# Side-chain swaps in a minibinder against a TIGR04076 family protein

The target is a TIGR04076 family protein from a Candidatus Aenigmatarchaeota archaeon.

Target sequence: MKGSVPFNIGSGGKKKFLITFDREGCIGAFSCSAVDEKLWEKVPEEGKVNLFGAVLNESGLYEIVLEEGQFSPDAETVCPVNVIKIKEITDEQAKEWEDKNRKQ

Starting binder sequence: SNEVRRIIIELLFIANGPEGVDSEEVRRLLRELRRQPIDDERMRKVLRVSLRMLKEAFRNDPEVRREADEVLRAN

Predicted starting complex, target first:
């Protein structure tokens, strides 16, 4: 039997992205939820969305670090008021974000 | 293309309100949108998603749905 199977268990090689969201500027278009409903929760009673799992930063923006494949990049594009930004970051930047936002 | 963005925002405001309300205003906005040239691929993607949402909000209004499809077909 010729057996060579690739294993990629626990790979940390996936690209990391910082997603930022200006909730104050959100007008409740819900276009982001239309393309990624698991990440962008509708809050119709406030006329806004929530970014699931995000933390509020010092600039008043909600942010979260996610891996490639955990979100739709279309959410940034489809927002008619451009309050969503998605930027690729390094593993070091992702670790710094996690240390800052999960350390006490 | 500020005018296209303005029309899309108005359409989405209506679509996210009471279901199927203001169909005549929606049709007026769709006709206005048809007269706006859209050469920006980013804005075309915004348009496609927005009109999909509009069509769902007006799923019981064949005139709105047909006019939305005409805008999509032109872009």

Nothing here is measured in a laboratory: both the structures and the effect of each swap are a model's predictions.

## 1. Position 45

The design swaps lysine 45 to leucine in the binder's third helix, where the lysine rests against target Thr77. By the model, it is more likely to bind, and it becomes the working design. Leu45 spreads over target Asp74, Thr77 and Val78, although binder Arg42 loses its hydrogen bond to target Asn82. A branched hydrocarbon probably covers this partly nonpolar surface better than a flexible, charged chain.

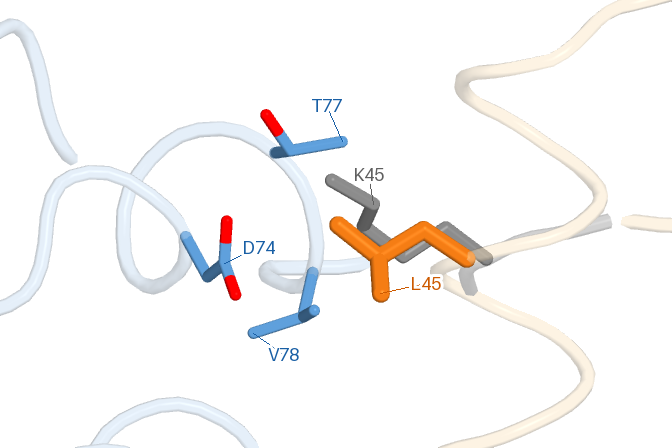
Lysine 45 to leucine, with the old side chain in gray, the new one in orange, and target Asp74, Thr77 and Val78 in blue. These views use one predicted model apiece and draw its polar contacts as dashes; some don't hold up in repeat predictions, and the text doesn't count them.

## 2. Position 23

Serine 23 to proline alters a second-helix residue that has no lasting contact with the target. The model rates binding as less likely, so serine stays. Pro23 also stays clear of the target, while binder Val49 gains contact with target Ser31. The contacts do not explain the loss; proline, lacking a backbone amide hydrogen, may disturb the helix.

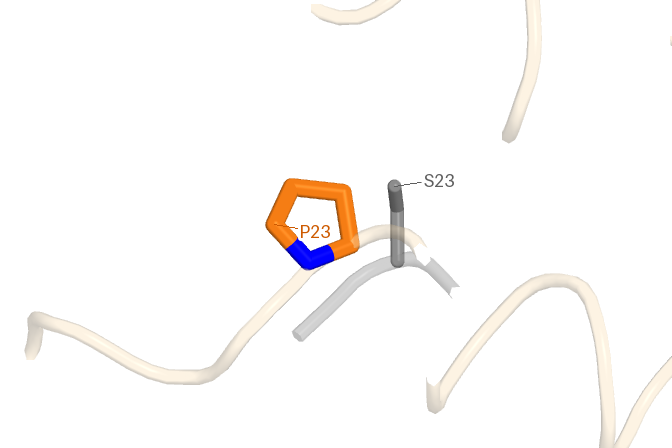
Serine 23 to proline, with no target residue near enough to draw.

## 3. Positions 5 and 45

Arginine 5 to histidine comes with leucine 45 to methionine. Arg5, in the first helix, hydrogen-bonds to the backbone of target Pro80, and Leu45 covers target Asp74, Thr77 and Val78. This design is predicted to be less likely to bind and is dropped. His5 keeps the bond and leans on Pro80, Met45 loses Asp74, and binder Arg42 regains its bond to target Asn82. This comparison alone cannot apportion the loss.

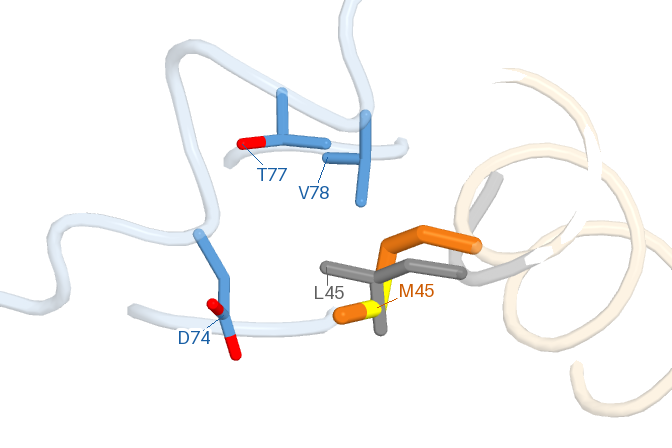
Leucine 45 to methionine beside target Asp74, Thr77 and Val78.

## 4. Position 5

Arginine 5 to histidine now appears alone, again replacing the residue bonded to the backbone of target Pro80. Binding becomes far less likely in the model, and the working design stands. His5 only grazes Pro80, and binder Asn16 loses its bond to the backbone of target Gly28. The shorter histidine may reach poorly in this setting. The milder loss alongside Met45 suggests that its fit depends on other binder residues.

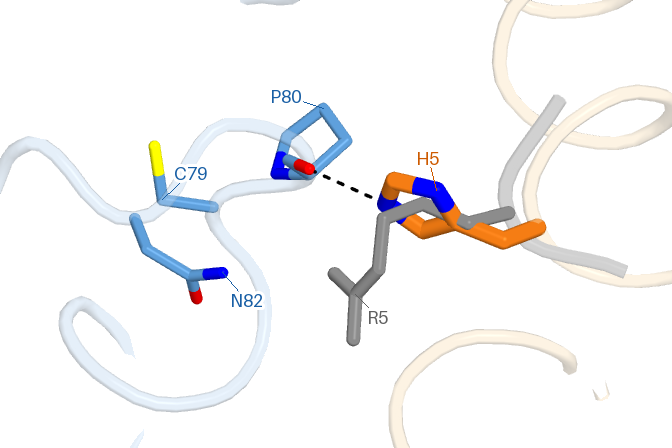
Arginine 5 to histidine near target Cys79, Pro80 and Asn82.

## 5. Positions 5 and 46

Here arginine 5 to histidine is paired with valine 46 to methionine. Arg5 bonds to the backbone of target Pro80, while Val46, in the third helix, touches target Thr77 and Val78. The model finds the pair more likely to bind, and both swaps enter the working design.

His5 makes the backbone bond, and Met46 lies against Val78 and Pro80. Since histidine alone fares badly, the rescue belongs to methionine, whose reach to Pro80 may steady the loop that His5 bonds to. Whether histidine beats arginine once Met46 is present remains untested.

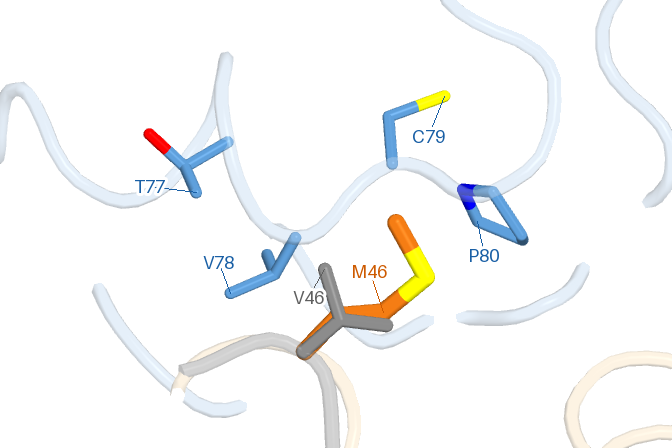
Valine 46 to methionine with target Thr77, Val78, Cys79 and Pro80.

## 6. Positions 42 and 45

Arginine 42 to tyrosine and leucine 45 to glutamine both fall in the third helix. Arg42 touches target Thr77, and Leu45 meets target Asp74, Thr77 and Val78. The design is far less likely to bind, by the model, and neither swap is kept. It cannot be placed reliably on the target, so its contacts are unknown. A polar amide replacing leucine, a rigid ring replacing arginine, or both could be responsible.

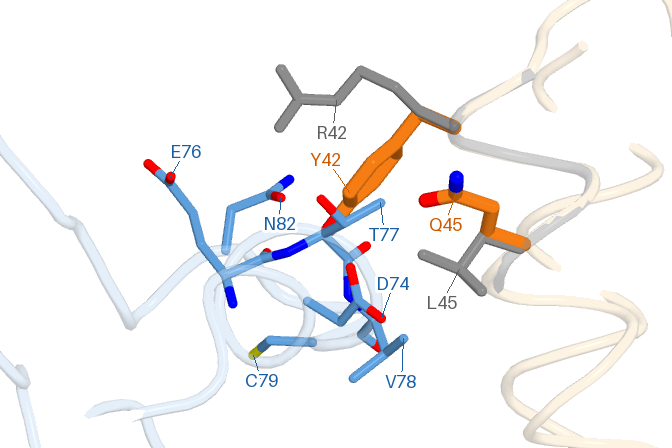
Arginine 42 to tyrosine and leucine 45 to glutamine, overlaid on the earlier design's pose near target Asp74, Thr77, Val78 and Asn82.

## 7. Positions 9 and 53

This design combines isoleucine 9 to serine with methionine 53 to threonine. Ile9, in the first helix, sits against target Pro80; Met53, in the third, meets target Phe30, Ser31 and Ala34. Predicted binding is less likely, and the pair is discarded. Ser9 merely brushes target Ile27, Pro80 and Val81, and Thr53 scarcely reaches target Ala29. Binder Ile8 picks up Pro80, but binder His5 loses its backbone bond. The smaller, polar side chains probably leave nonpolar surface poorly covered.

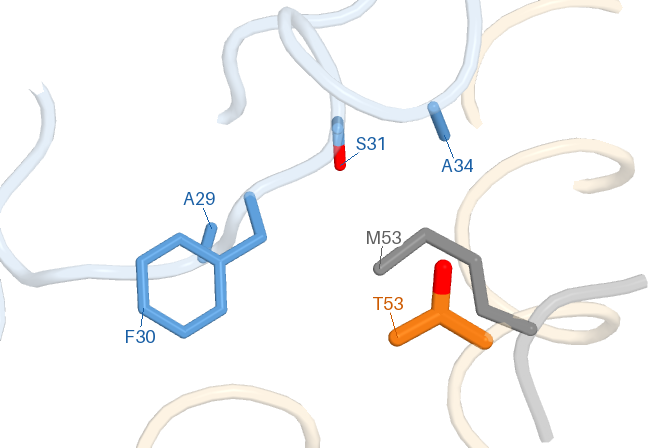
Methionine 53 to threonine beside target Ala29, Phe30, Ser31 and Ala34.

## 8. Position 5

Histidine 5 to tyrosine replaces the ring that hydrogen-bonds to the backbone of target Pro80. The model judges this design less likely to bind, so histidine remains. Tyr5 rests on Pro80 without forming the bond. Its hydroxyl is presumably misplaced for the backbone carbonyl, and ring contact seems an inadequate substitute.

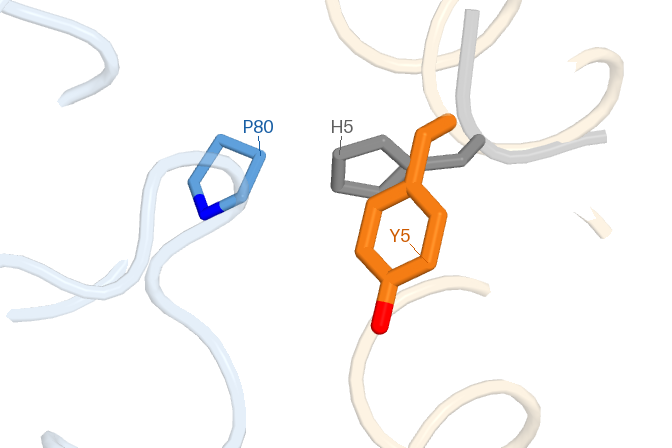
Histidine 5 to tyrosine next to target Pro80.

## 9. Position 46

Methionine 46 to isoleucine changes the side chain that spans target Val78 and Pro80. The computed likelihood of binding falls sharply, and methionine is retained. Ile46 touches Val78 but misses Pro80. Like the original valine, isoleucine branches near the backbone and is shorter than methionine, which suggests that reach matters here, at least alongside binder His5.

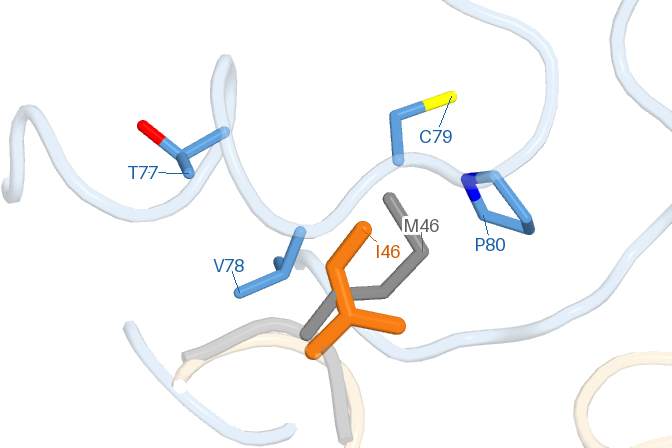
Methionine 46 to isoleucine with target Thr77, Val78, Cys79 and Pro80.

## 10. Position 9

Isoleucine 9 to threonine alters another binder residue lying against target Pro80. By the model, the design is far less likely to bind, and isoleucine stays. Thr9 makes only glancing contact with target Ile27 and Pro80. Threonine preserves the branching but is smaller and polar, so the likely cost is lost hydrocarbon contact with the proline ring.

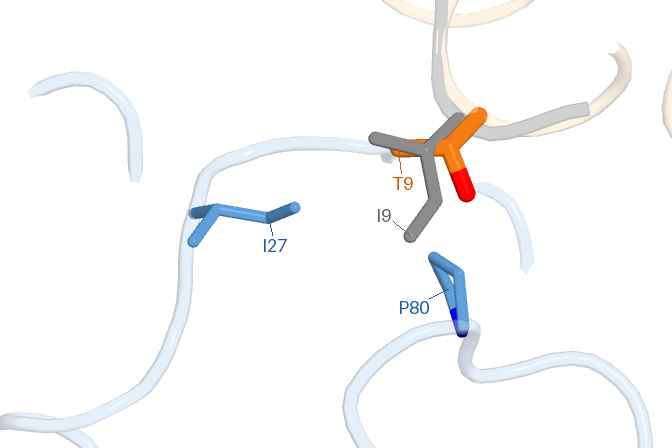
Isoleucine 9 to threonine near target Ile27 and Pro80.

## 11. Positions 9 and 49

Isoleucine 9 to methionine accompanies valine 49 to lysine. Ile9 contacts target Pro80, and Val49, in the third helix, nestles against target Val35 and Val78. The model makes binding far less likely, and both swaps are dropped. No dependable arrangement of the complex emerges. Burying a charge against two valines is a plausible cause, but the effect of Met9 cannot be separated out.

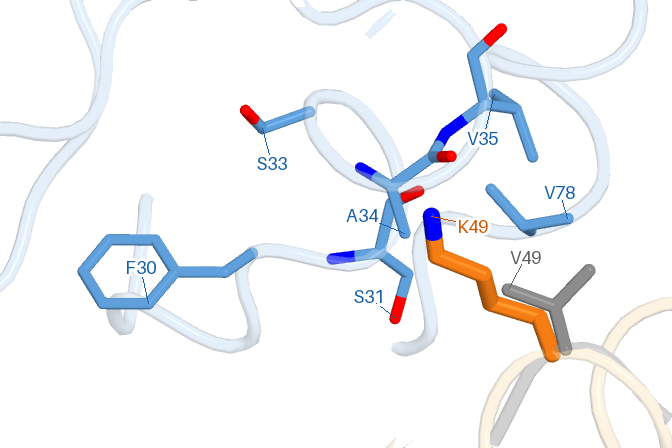
Valine 49 to lysine, overlaid on the earlier design's pose near target Ser31, Ala34, Val35 and Val78.

## 12. Position 12

Leucine 12 to methionine changes a first-helix residue that touches target Pro80. The result is more likely to bind, according to the model, and becomes the working design. Met12 keeps Pro80 and adds target Ala29 and Ser31. Binder Arg42 gains hydrogen bonds to the backbone of target Thr77 and Cys79, while binder Asn16 loses its bond to target Gly28 and binder Met53 leaves target Phe30. The longer, unbranched chain probably helps by bridging two separate stretches of the target.

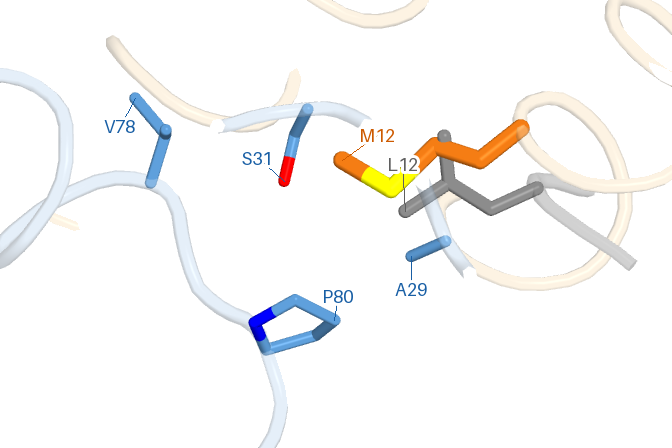
Leucine 12 to methionine among target Ala29, Ser31, Val78 and Pro80.

## 13. Position 16

Asparagine 16 to tryptophan replaces a first-helix residue that bonds to the backbone of target Ala29 and touches target Phe30. Binding is predicted to be less likely, so asparagine is kept. Trp16 meets target Phe30, Lys42 and Pro44, and binder Phe13 gains target Gly28, but the Ala29 bond is gone. Broader contact apparently fails to repay the loss of a well-placed amide.

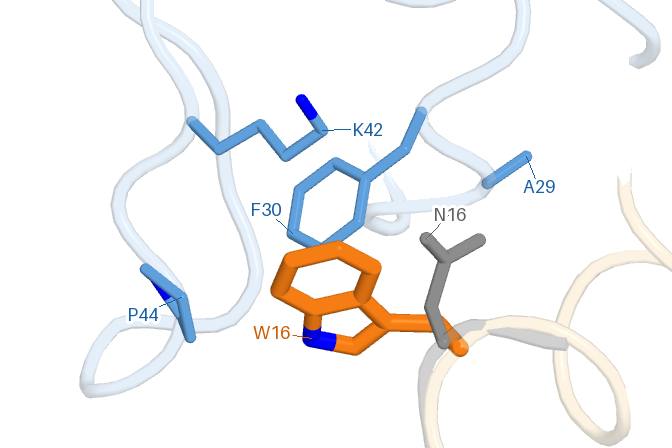
Asparagine 16 to tryptophan with target Ala29, Phe30, Lys42 and Pro44.

## 14. Positions 34 and 70

Arginine 34 to glycine, in the second helix, comes with glutamate 70 to leucine, in the fourth. Neither original residue has a persistent target contact. The model finds binding about as likely as before, and the working design is unchanged. The new residues do not engage the target either, which may explain the indifference, although binder His5 no longer rests against target Pro80.

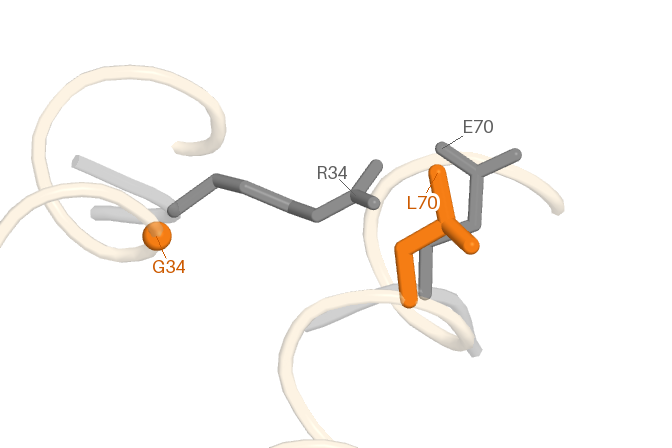
Arginine 34 to glycine and glutamate 70 to leucine, with no target residue close enough to show.

## 15. Position 70

Glutamate 70 to leucine is now made alone, at a site without sustained target contact. The predicted chance of binding is essentially unchanged, and the swap is not carried forward. Leu70 likewise finds no steady partner, so its added hydrophobic surface presumably has nothing on the target to cover.

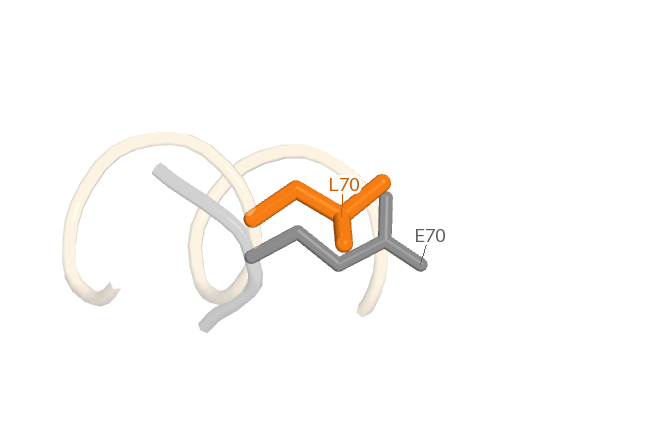
Glutamate 70 to leucine, with no target residue within drawing range.

## 16. Positions 12 and 53

Methionine 12 to serine is joined by methionine 53 to isoleucine. Met12 spans target Ala29, Ser31 and Pro80, and Met53 touches target Ser31 and Ala34. By the model, this design is less likely to bind, and it is set aside. Ile53 keeps the same partners, whereas Ser12 retains only Ala29. Binder Asn16 and Arg42 lose their bonds to the target backbone, though binder Ile9 gains target Val81. The lost bridge at position 12 is the likelier cause, but neither swap is tested alone.

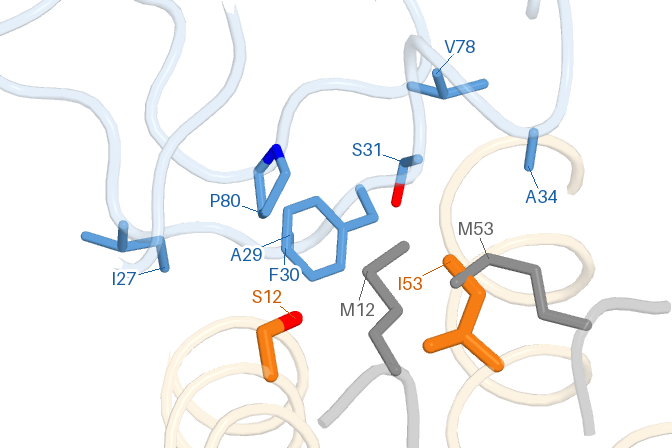
Methionine 53 to isoleucine and methionine 12 to serine near target Ala29, Ser31, Ala34 and Pro80.

## What the target wants from a binder

The best design overall is design 12, which the model rates far more likely to bind than the start. It carries arginine 5 to histidine, leucine 12 to methionine, lysine 45 to leucine and valine 46 to methionine.

Final binder sequence: SNEVHRIIIELMFIANGPEGVDSEEVRRLLRELRRQPIDDERMRLMLRVSLRMLKEAFRNDPEVRREADEVLRAN

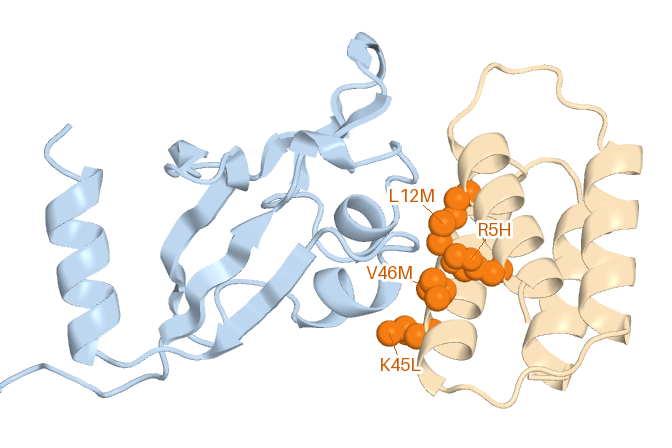
The whole final complex, with the target in pale blue, the binder in pale orange and the side chains that differ from the start as orange spheres.

The predictions favor a nonpolar face, built from the binder's first and third helices, around target Val78 and Pro80. On the binder, that means isoleucine at 9, long and flexible methionines at 12 and 46, and leucine at 45. Binder Phe13, Val49 and Met53 extend the face to target Ile27, Val35 and Ala34 respectively, though no single swap tests them.

The favored polar side chains mostly address the target's backbone: binder His5 bonds to Pro80, Asn16 to Ala29, Arg42 to Thr77 and Cys79, and Arg52 to Ala34. His5 is favored only in company with Met46.

The predictions argue against small polar residues in the nonpolar face, short branched chains at 46 alongside His5, large aromatics that sacrifice the bonds at 5 and 16, and proline at 23. Less certainly, they also disfavor a charge at 49.